# How a nanobody meets a collagen-like protein from Pontibacter

The target is a collagen-like protein from Pontibacter, possibly just one domain of it, and the binder is a 112-residue nanobody. Every structure and outcome here is a computational prediction, and none comes from an assay.

Target sequence: MKKILQFILVLAVALGQVSCEGDEGPEGPPGPTGAQGPVGPTGPQGEPGESGAAQVYEFPADFEQDDDGLYSIYINFTANEIEAAESDVVLVYRFRGAYTDDNDTDILLWSPLPETVLLPQNRIFQYSFLHSLAEVLVYIDSQFDLATLSAEDLARYTTNQGFRIVVIPGDFMDGGRTSGPPVDFKNYADVADFFKLTEASVQKIDLK

Starting design: EVQLVESGGGLVQAGGSLRLSCVASGIKLHDGELAWYRQPPGNERDWVATIYKDNTEYADSVKGRFTVSRDNAKNTLYLQMNSLEPEDTATYYCWDELLRIWGQGTLVTVSS

Predicted complex (target, then binder):
């Protein structure tokens, strides 16, 4: 907790501008992703859009509990070959699962962090993140003791999670207006469309 | 457009029964987490029951009286409410946790 508390306290002021209004209802676990197999062929390793292009990195992860009981995931940028400049915007999305629409199309759901989860008995926790120039910390902020969950429910929220980190060049935020971001960051599909992030451009990584 | 529409509410005498339905449109109902909540007049929305895959869980105040179930062929979540009490008076909402959407609600009034 000491390192995490110092990390959080030092960065809280720097991250205040990235906060979005997201006080909506609770969010739940991702479905097991084993049944979702690759939706289509893995595209060729996309040629990364060089300077000025948004980048997306996808990885599976389990939350690990530290000595103070905090569930977290550390994602070091250099160790994972993630490039982020000081002016870039860093967004984090969690995979929630898929649903089938009336046209028999499977739709993948990505929730933006911070993500509030409502549980039975009116309990609430939040998946949150902080970032620096060097790393992202994803963590669970809970208003109740997660140890009171059954082992099955705890695993449902803390293991086999899927994430996407999106790094947006800062010059996209300078649209010549004071109206805020160019797209609603709460909707991954709109972000992907605006920044031309196709499934082929997703850089799949195994966290180091 | 994905929607949840509740129905089956109404006025019922204490000790009576009602069956609420929540019909999903725009999606095929999934085996993920679905729930019923209720909002008594002048109060906050309270959890009632949850179904996740084959597992169900109930608030203590309704346990033994209410049963949640789903029928994927009919795209419908149900709440069977038996032995109703005046304290069960509320607007009942279905909640799709995967999509994080609420239905519009159906009013249940239990008179003594």
């Amino acid at each position: 907790m000491k390192k995490i508390l110092q990390f959080i306290l030092v960065l809280a002021v720097a991250l205040g501008q990235v906060s979005c209004e997201g006080d909506e209802g609770p969010e739940g676990p991702p479905g097991p992703t084993g049944a979702q197999g690759p939706v289509g062929p893995t595209g060729p390793q996309g040629e990364p859009g060089e300077s000025g292009a948004a980048q997306v990195y996808e990885f599976p992860a389990d939350f690990e509990q530290d000595d103070d009981g905090l569930y977290s995931i550390y994602i070091n940028f250099t160790a994972n070959e993630i490039e982020a400049a000081e002016s870039d915007v860093v967004l984090v999305y969690r995979f929630r699962g898929a649903y089938t629409d009336d046209n028999d199309t499977d739709i993948l759901l990505w929730s933006p962090l911070p993500e509030t989860v409502l549980l039975p008995q009116n309990r609430i926790f939040q998946y949150s993140f902080l970032h620096s120039l060097a790393e992202v910390l994803v963590y669970i902020d809970s208003q109740f003791d997660l140890a009171t969950l059954s082992a099955e429910d705890l695993a449902r929220y803390t293991t086999n999670q899927g994430f996407r980190i999106v790094v947006i060049p800062g010059d996209f935020m300078d649209g010549g207006r004071t109206s805020g971001p160019p797209v609603d960051f709460k909707n991954y599909a709109d972000v992907a469309d605006f920044f031309k992030l196709t499934e082929a451009s997703v850089q799949k990584i195994d966290l180091k | 457009e994905v929607q949840l529409v509740e129905s089956g509410g109404g006025l019922v005498q204490a000790g009576g029964s009602l069956r609420l339905s929540c019909v999903a449109s725009g999606i095929k109902l999934h085996d993920g987490e679905l729930a019923w909540y209720r909002q008594p007049p002048g109060n906050e929305r309270d959890w009632v029951a949850t179904i996740y895959k084959d597992n169900t869980e109930y608030a203590d105040s309704v346990k033994g009286r209410f049963t949640v179930s789903r029928d994927n062929a009919k795209n419908t979540l149900y709440l069977q409410m038996n032995s109703l009490e005046p304290e069960d008076t509320a607007t009942y909402y279905c909640w799709d946790e995967l999509l994080r959407i609420w239905g519009q609600g159906t009013l249940v009034t239990v008179s003594s």

Residues are numbered sequentially along each chain, without an antibody numbering scheme. The starting design lies mostly against the target's strands. In CDR1, I27 rests on target Y99, while K28 pairs backbones with target T100 and forms a salt bridge to target D104. In CDR3, L98 and L99 meet target L109, and R100 pairs with target E115. Binder W47, T50 and E57 gather around target P120, and binder E33 and Y52 reach the helical target residue R156.

## 1. Positions 27 and 52

Suppose someone swaps in I27->T + Y52->K. Is that an upgrade? No, predicted binding is more of a wash.

T27 still rests on target Y99 and adds a hydrogen bond to target T100's backbone. K52 trades packing on target R156 for a salt bridge to target D153, but brings its positive charge near that arginine. Gains and costs may cancel, and the start remains the running best.

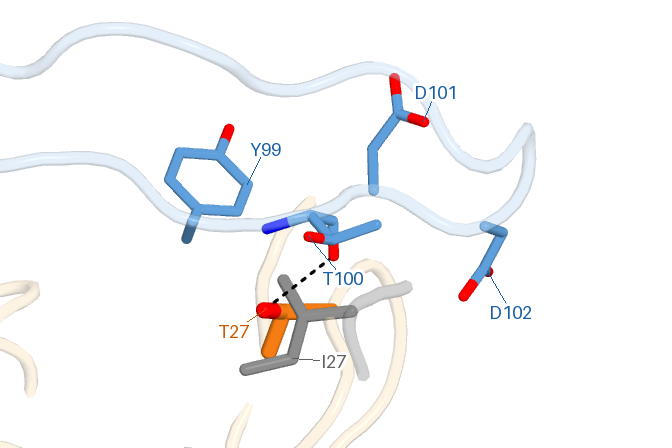
I27->T near target Y99 and T100, with the old side chain gray, the new one orange and the target's residues blue. Here and below, any dashes link polar atoms that lie close in one sampled model; only those that persist from model to model count as bonds in the text.

## 2. Positions 52 and 98

Which binds more strongly, Y52->F + L98->A or the running best? The running best, by a wide predicted margin.

The variant has no reliable pose. Phenylalanine removes only a hydroxyl, whereas alanine removes most of a leucine that lies against target R96, G97 and L109. Lost packing is a plausible cause, though the mutations are not separated.

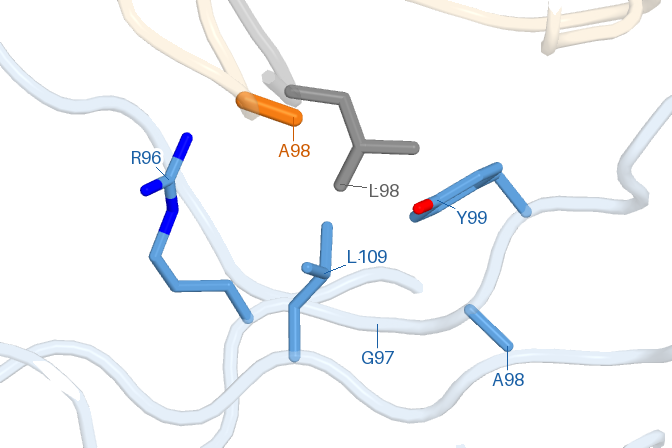
L98->A laid onto the earlier pose, near target R96, G97 and L109.

## 3. Positions 30, 31 and 100

Which word fits H30->S + D31->T + R100->E: stronger or weaker? Weaker, and the predicted drop is large.

Binder positions 30 and 31 make no lasting contact before or after. E100 pairs with target R96 instead of target E115, the pose moves, and binder Y37 and W47 lose their packing on target L118, P120 and Q121. An acid may sit poorly so near target E115.

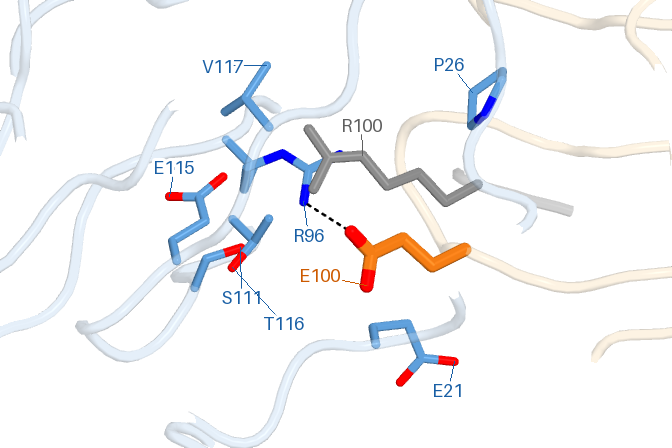
R100->E near target R96 and E115.

## 4. Positions 26 and 29

Is complex formation favored or disfavored by G26->S + L29->P? Favored, according to the prediction.

The backbone hydrogen bond to target D102 passes from binder position 26 to I27, and P29, like the leucine, makes no steady contact. The contacts do not explain the gain, although replacing glycine and adding proline could stiffen CDR1. This design becomes the running best.

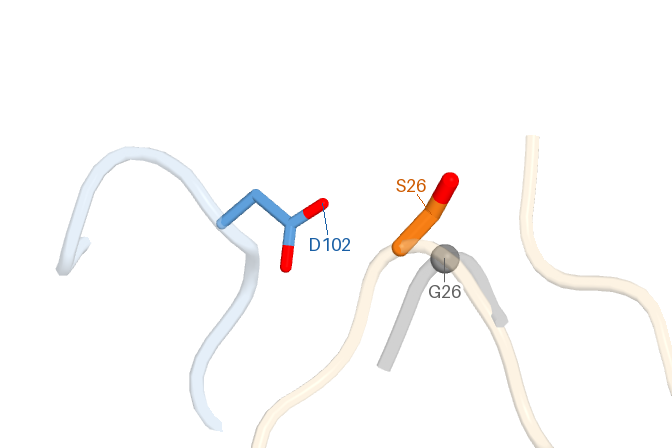
G26->S near target D102.

## 5. Positions 33 and 98

Would you expect E33->A + L98->I to loosen the binder's hold? Yes, the modelled hold loosens.

I98 keeps the leucine's contacts, but A33 cannot form the salt bridge to target R156. The pose shifts, and binder T50 and E57 leave target P120. The missing bridge may contribute, but the isoleucine could too.

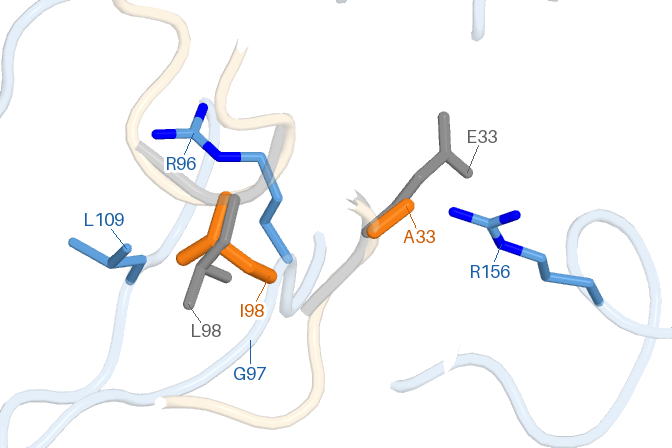
L98->I and E33->A near target R96, L109 and R156, with the old binder laid onto the new pose.

## 6. Positions 27, 52 and 98

Would I27->F + Y52->L + L98->P be an upgrade? No, it is a steep predicted downgrade.

No dependable pose emerges. Proline lacks an amide hydrogen and restricts the backbone, which may disturb the backbone hydrogen bond from binder position 98 to target R96. The side chains facing target Y99 and R156 change as well.

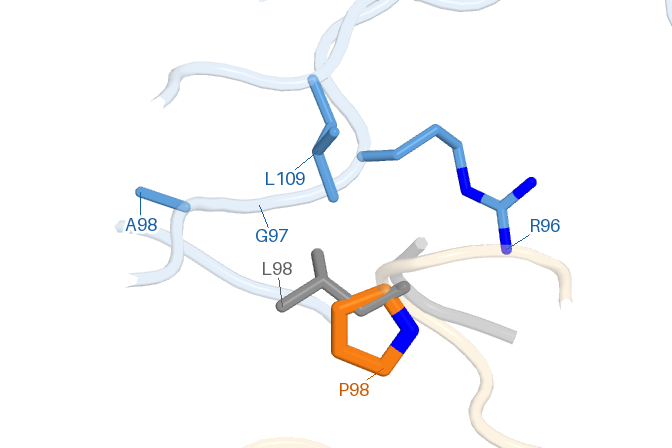
L98->P near target R96, G97 and L109.

## 7. Positions 27, 52 and 95

How does I27->L + Y52->S + W95->V rank against the running best? Its predicted binding falls far behind.

The variant cannot be placed with confidence. It reshapes the side chain on target Y99 and removes two aromatic rings, one lying on target R156 and one grazing target L118. Either loss could matter.

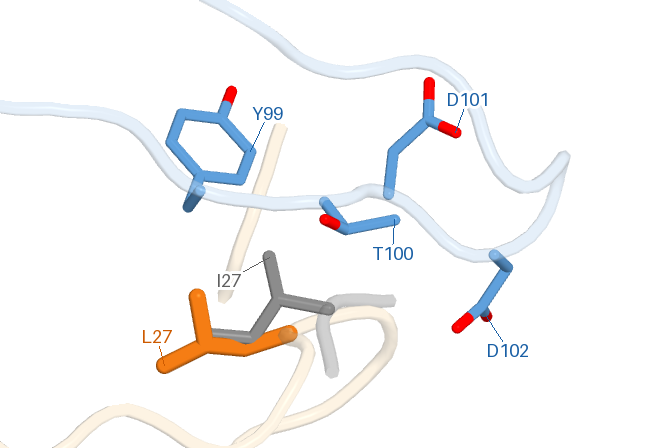
I27->L laid onto the earlier pose, near target Y99 and D102.

## 8. Positions 27 and 100

Is binding stronger or weaker with I27->R + R100->Q? Stronger, in the prediction.

R27 still lies on target Y99, though its backbone bond to target D102 goes. Q100 gives up the salt bridge to target E115, stays against target R96 and hydrogen-bonds to target T116's backbone. Being neutral, it may relieve repulsion from target R94 and R96. The pose adjusts and binder L99 picks up target L109. Both mutations enter the running best.

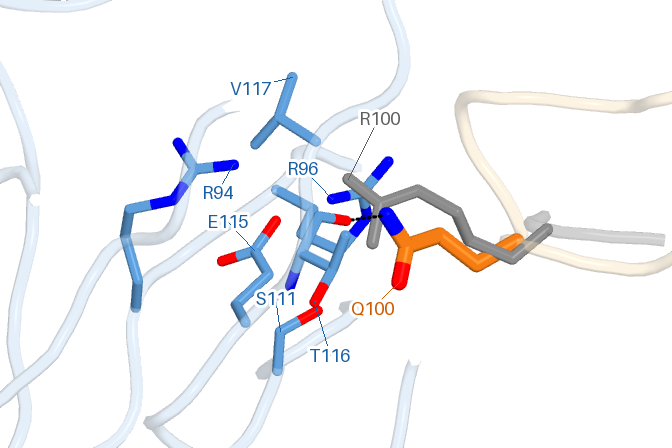
R100->Q near target R94, R96, E115 and T116.

## 9. Positions 26 and 33

Do S26->G + E33->Y favor or disfavor the complex? Neither, as computed binding is about equal.

G26 recovers its backbone bond to target D102. Y33 replaces the salt bridge to target R156 with packing on that residue and target P30, so a ring can perhaps stand in for the charge. The running best stays as it is.

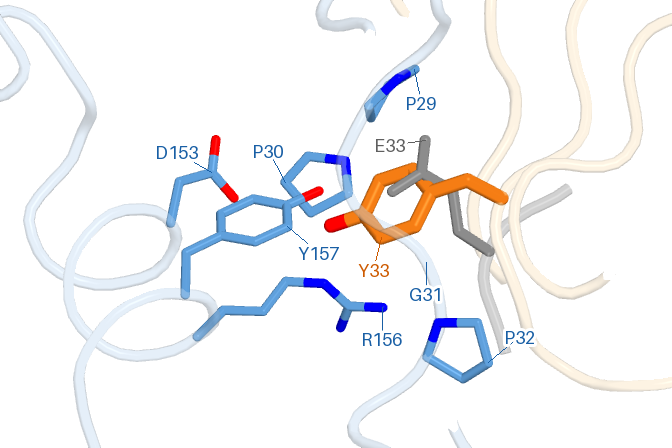
E33->Y near target P30 and R156.

## 10. Positions 28, 52 and 98

Should K28->Y + Y52->D + L98->A loosen the hold? Yes, it is predicted to loosen greatly.

There is no trustworthy pose to inspect. The mutations remove the charge that pairs with target D104, the ring on target R156 and the bulk against target L109, so blame cannot be assigned to one.

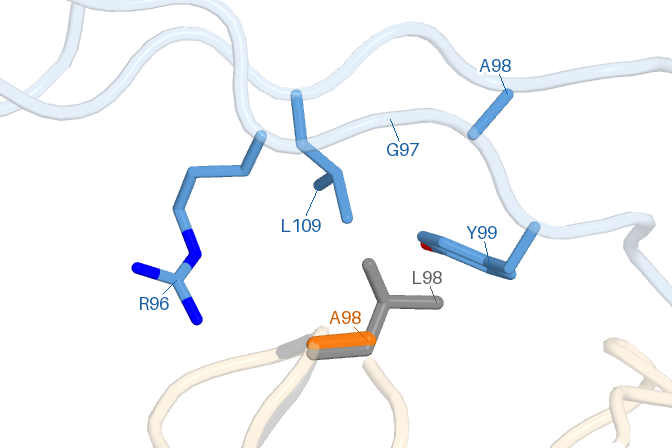
L98->A laid onto the earlier pose, near target R96, G97 and L109.

## 11. Positions 26 and 98

Suppose we try S26->Y + L98->Y. Does binding get an upgrade? No, the predicted downgrade is large.

Y26, like the serine, only brushes the target. Y98 bonds to target A98's backbone but loses target R96 and L109. In the shifted pose, binder R27 leaves target Y99 and takes over target D104 from K28, which also loses its backbone pairing. Tyrosine may fit the leucine's space badly.

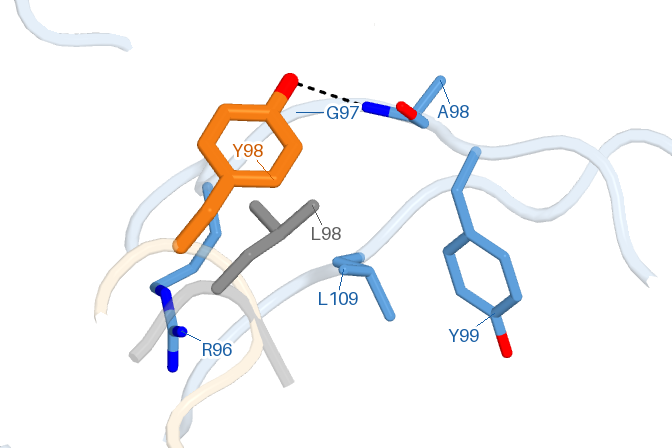
L98->Y near target G97, A98 and L109.

## 12. Positions 26, 52 and 98

Which holds the target better, S26->N + Y52->L + L98->I or the running best? The running best is predicted to bind far more strongly.

This variant finds no convincing pose. Isoleucine kept position 98's contacts in design 5, so suspicion also falls on the other mutations, particularly the loss of the ring on target R156.

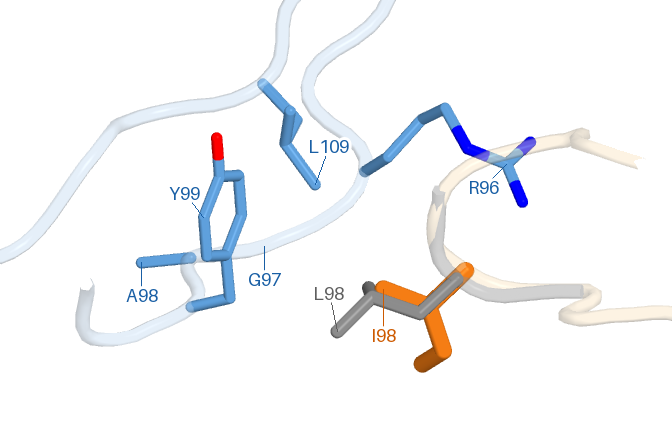
L98->I laid onto the earlier pose, near target R96, G97 and L109.

## 13. Positions 52 and 97

What is the word for Y52->D + E97->Y, stronger or weaker? Much weaker, as modelled.

An aspartate might seem a natural partner for target R156, yet the pose is unresolved. The variant gives up binder Y52's packing and puts a bulky ring where binder E97 pairs with target R96 and R156. Crowding is one possible cause.

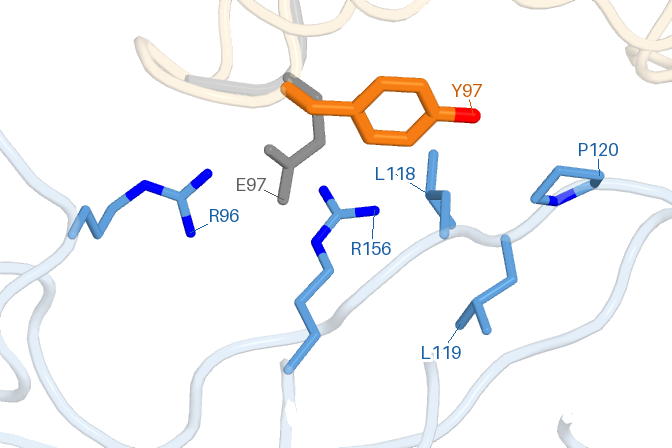
E97->Y laid onto the earlier pose, near target R96 and R156.

## 14. Positions 30 and 100

Is the complex favored or disfavored by H30->S + Q100->E? Strongly disfavored, by prediction.

E100 loses the bond to target T116 and hardly reaches target R96. CDR1 rearranges: S30 meets target Y99 in place of R27, and K28 loses its backbone pairing and salt bridge. This echoes design 3, but both designs carry H30->S, so the acid is not isolated.

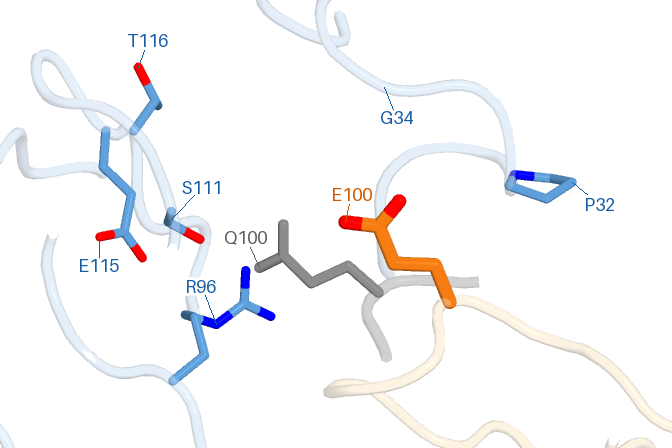
Q100->E near target R96, E115 and T116.

## 15. Positions 52 and 99

Would Y52->W + L99->I loosen the grip? Yes, the computed grip is looser.

W52 still packs on target R156. I99 keeps target Y99 but loses target L109, perhaps because it branches closer to the backbone. As the pose shifts, binder E57 leaves target P120 and approaches the like-charged target D153.

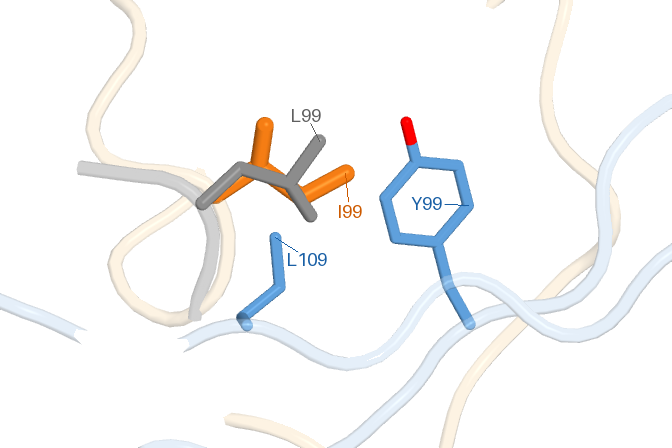
L99->I near target Y99 and L109.

## 16. Positions 26, 57 and 97

Is S26->K + E57->Q + E97->S an upgrade? Yes, it is a predicted upgrade.

In a shifted pose, K26 makes a backbone bond to target D102. Q57 stays on target P120 but drops a hydrogen bond to target Q121. S97 surrenders its backbone bond to target R96 and its salt bridges to target R96 and R156. These contacts do not readily explain the gain, though shedding two acids may suit a target that is acidic overall. All three mutations are kept.

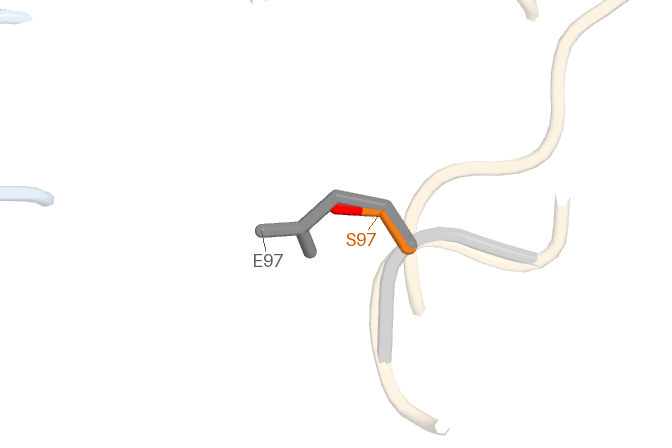
E97->S with the old binder laid onto the new pose and no target residue close enough to draw.

## What this target wants

Design 16 is the best overall, with a confidently modelled interface and far better predicted binding than the start. It carries G26->K + I27->R + L29->P + E57->Q + E97->S + R100->Q.

Final design: EVQLVESGGGLVQAGGSLRLSCVASKRKPHDGELAWYRQPPGNERDWVATIYKDNTQYADSVKGRFTVSRDNAKNTLYLQMNSLEPEDTATYYCWDSLLQIWGQGTLVTVSS

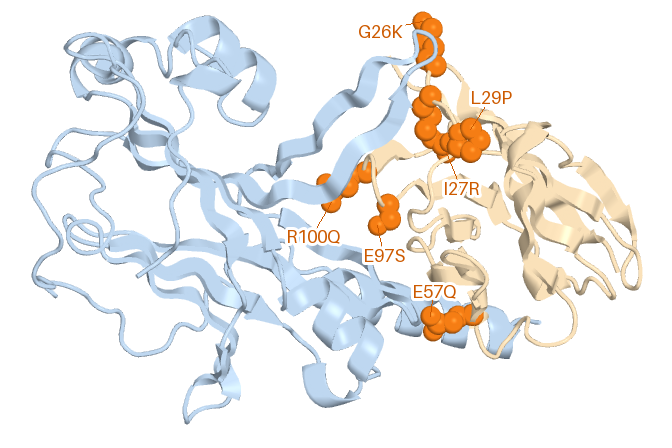
The whole final complex, with the target pale blue, the binder pale orange and the side chains that differ from the start as orange spheres.

The predictions favor leucines at binder positions 98 and 99 against target L109, and a neutral, polar Q100 between target R96 and T116. In CDR1, they favor a side chain at 27 that lies on target Y99, with K28 holding target T100 and D104. Target R156 is served by binder Y52, with lysine tolerated in one design, and by glutamate or tyrosine at binder position 33. Binder W47, T50 and Q57 cover target P120, while W95 and W102 cover target L118.

The predictions discourage replacing binder L98, an acid at 100, a small or aliphatic residue at 52, and bulk at 97. Because every mutation arrives with others, these preferences remain inferences from combinations.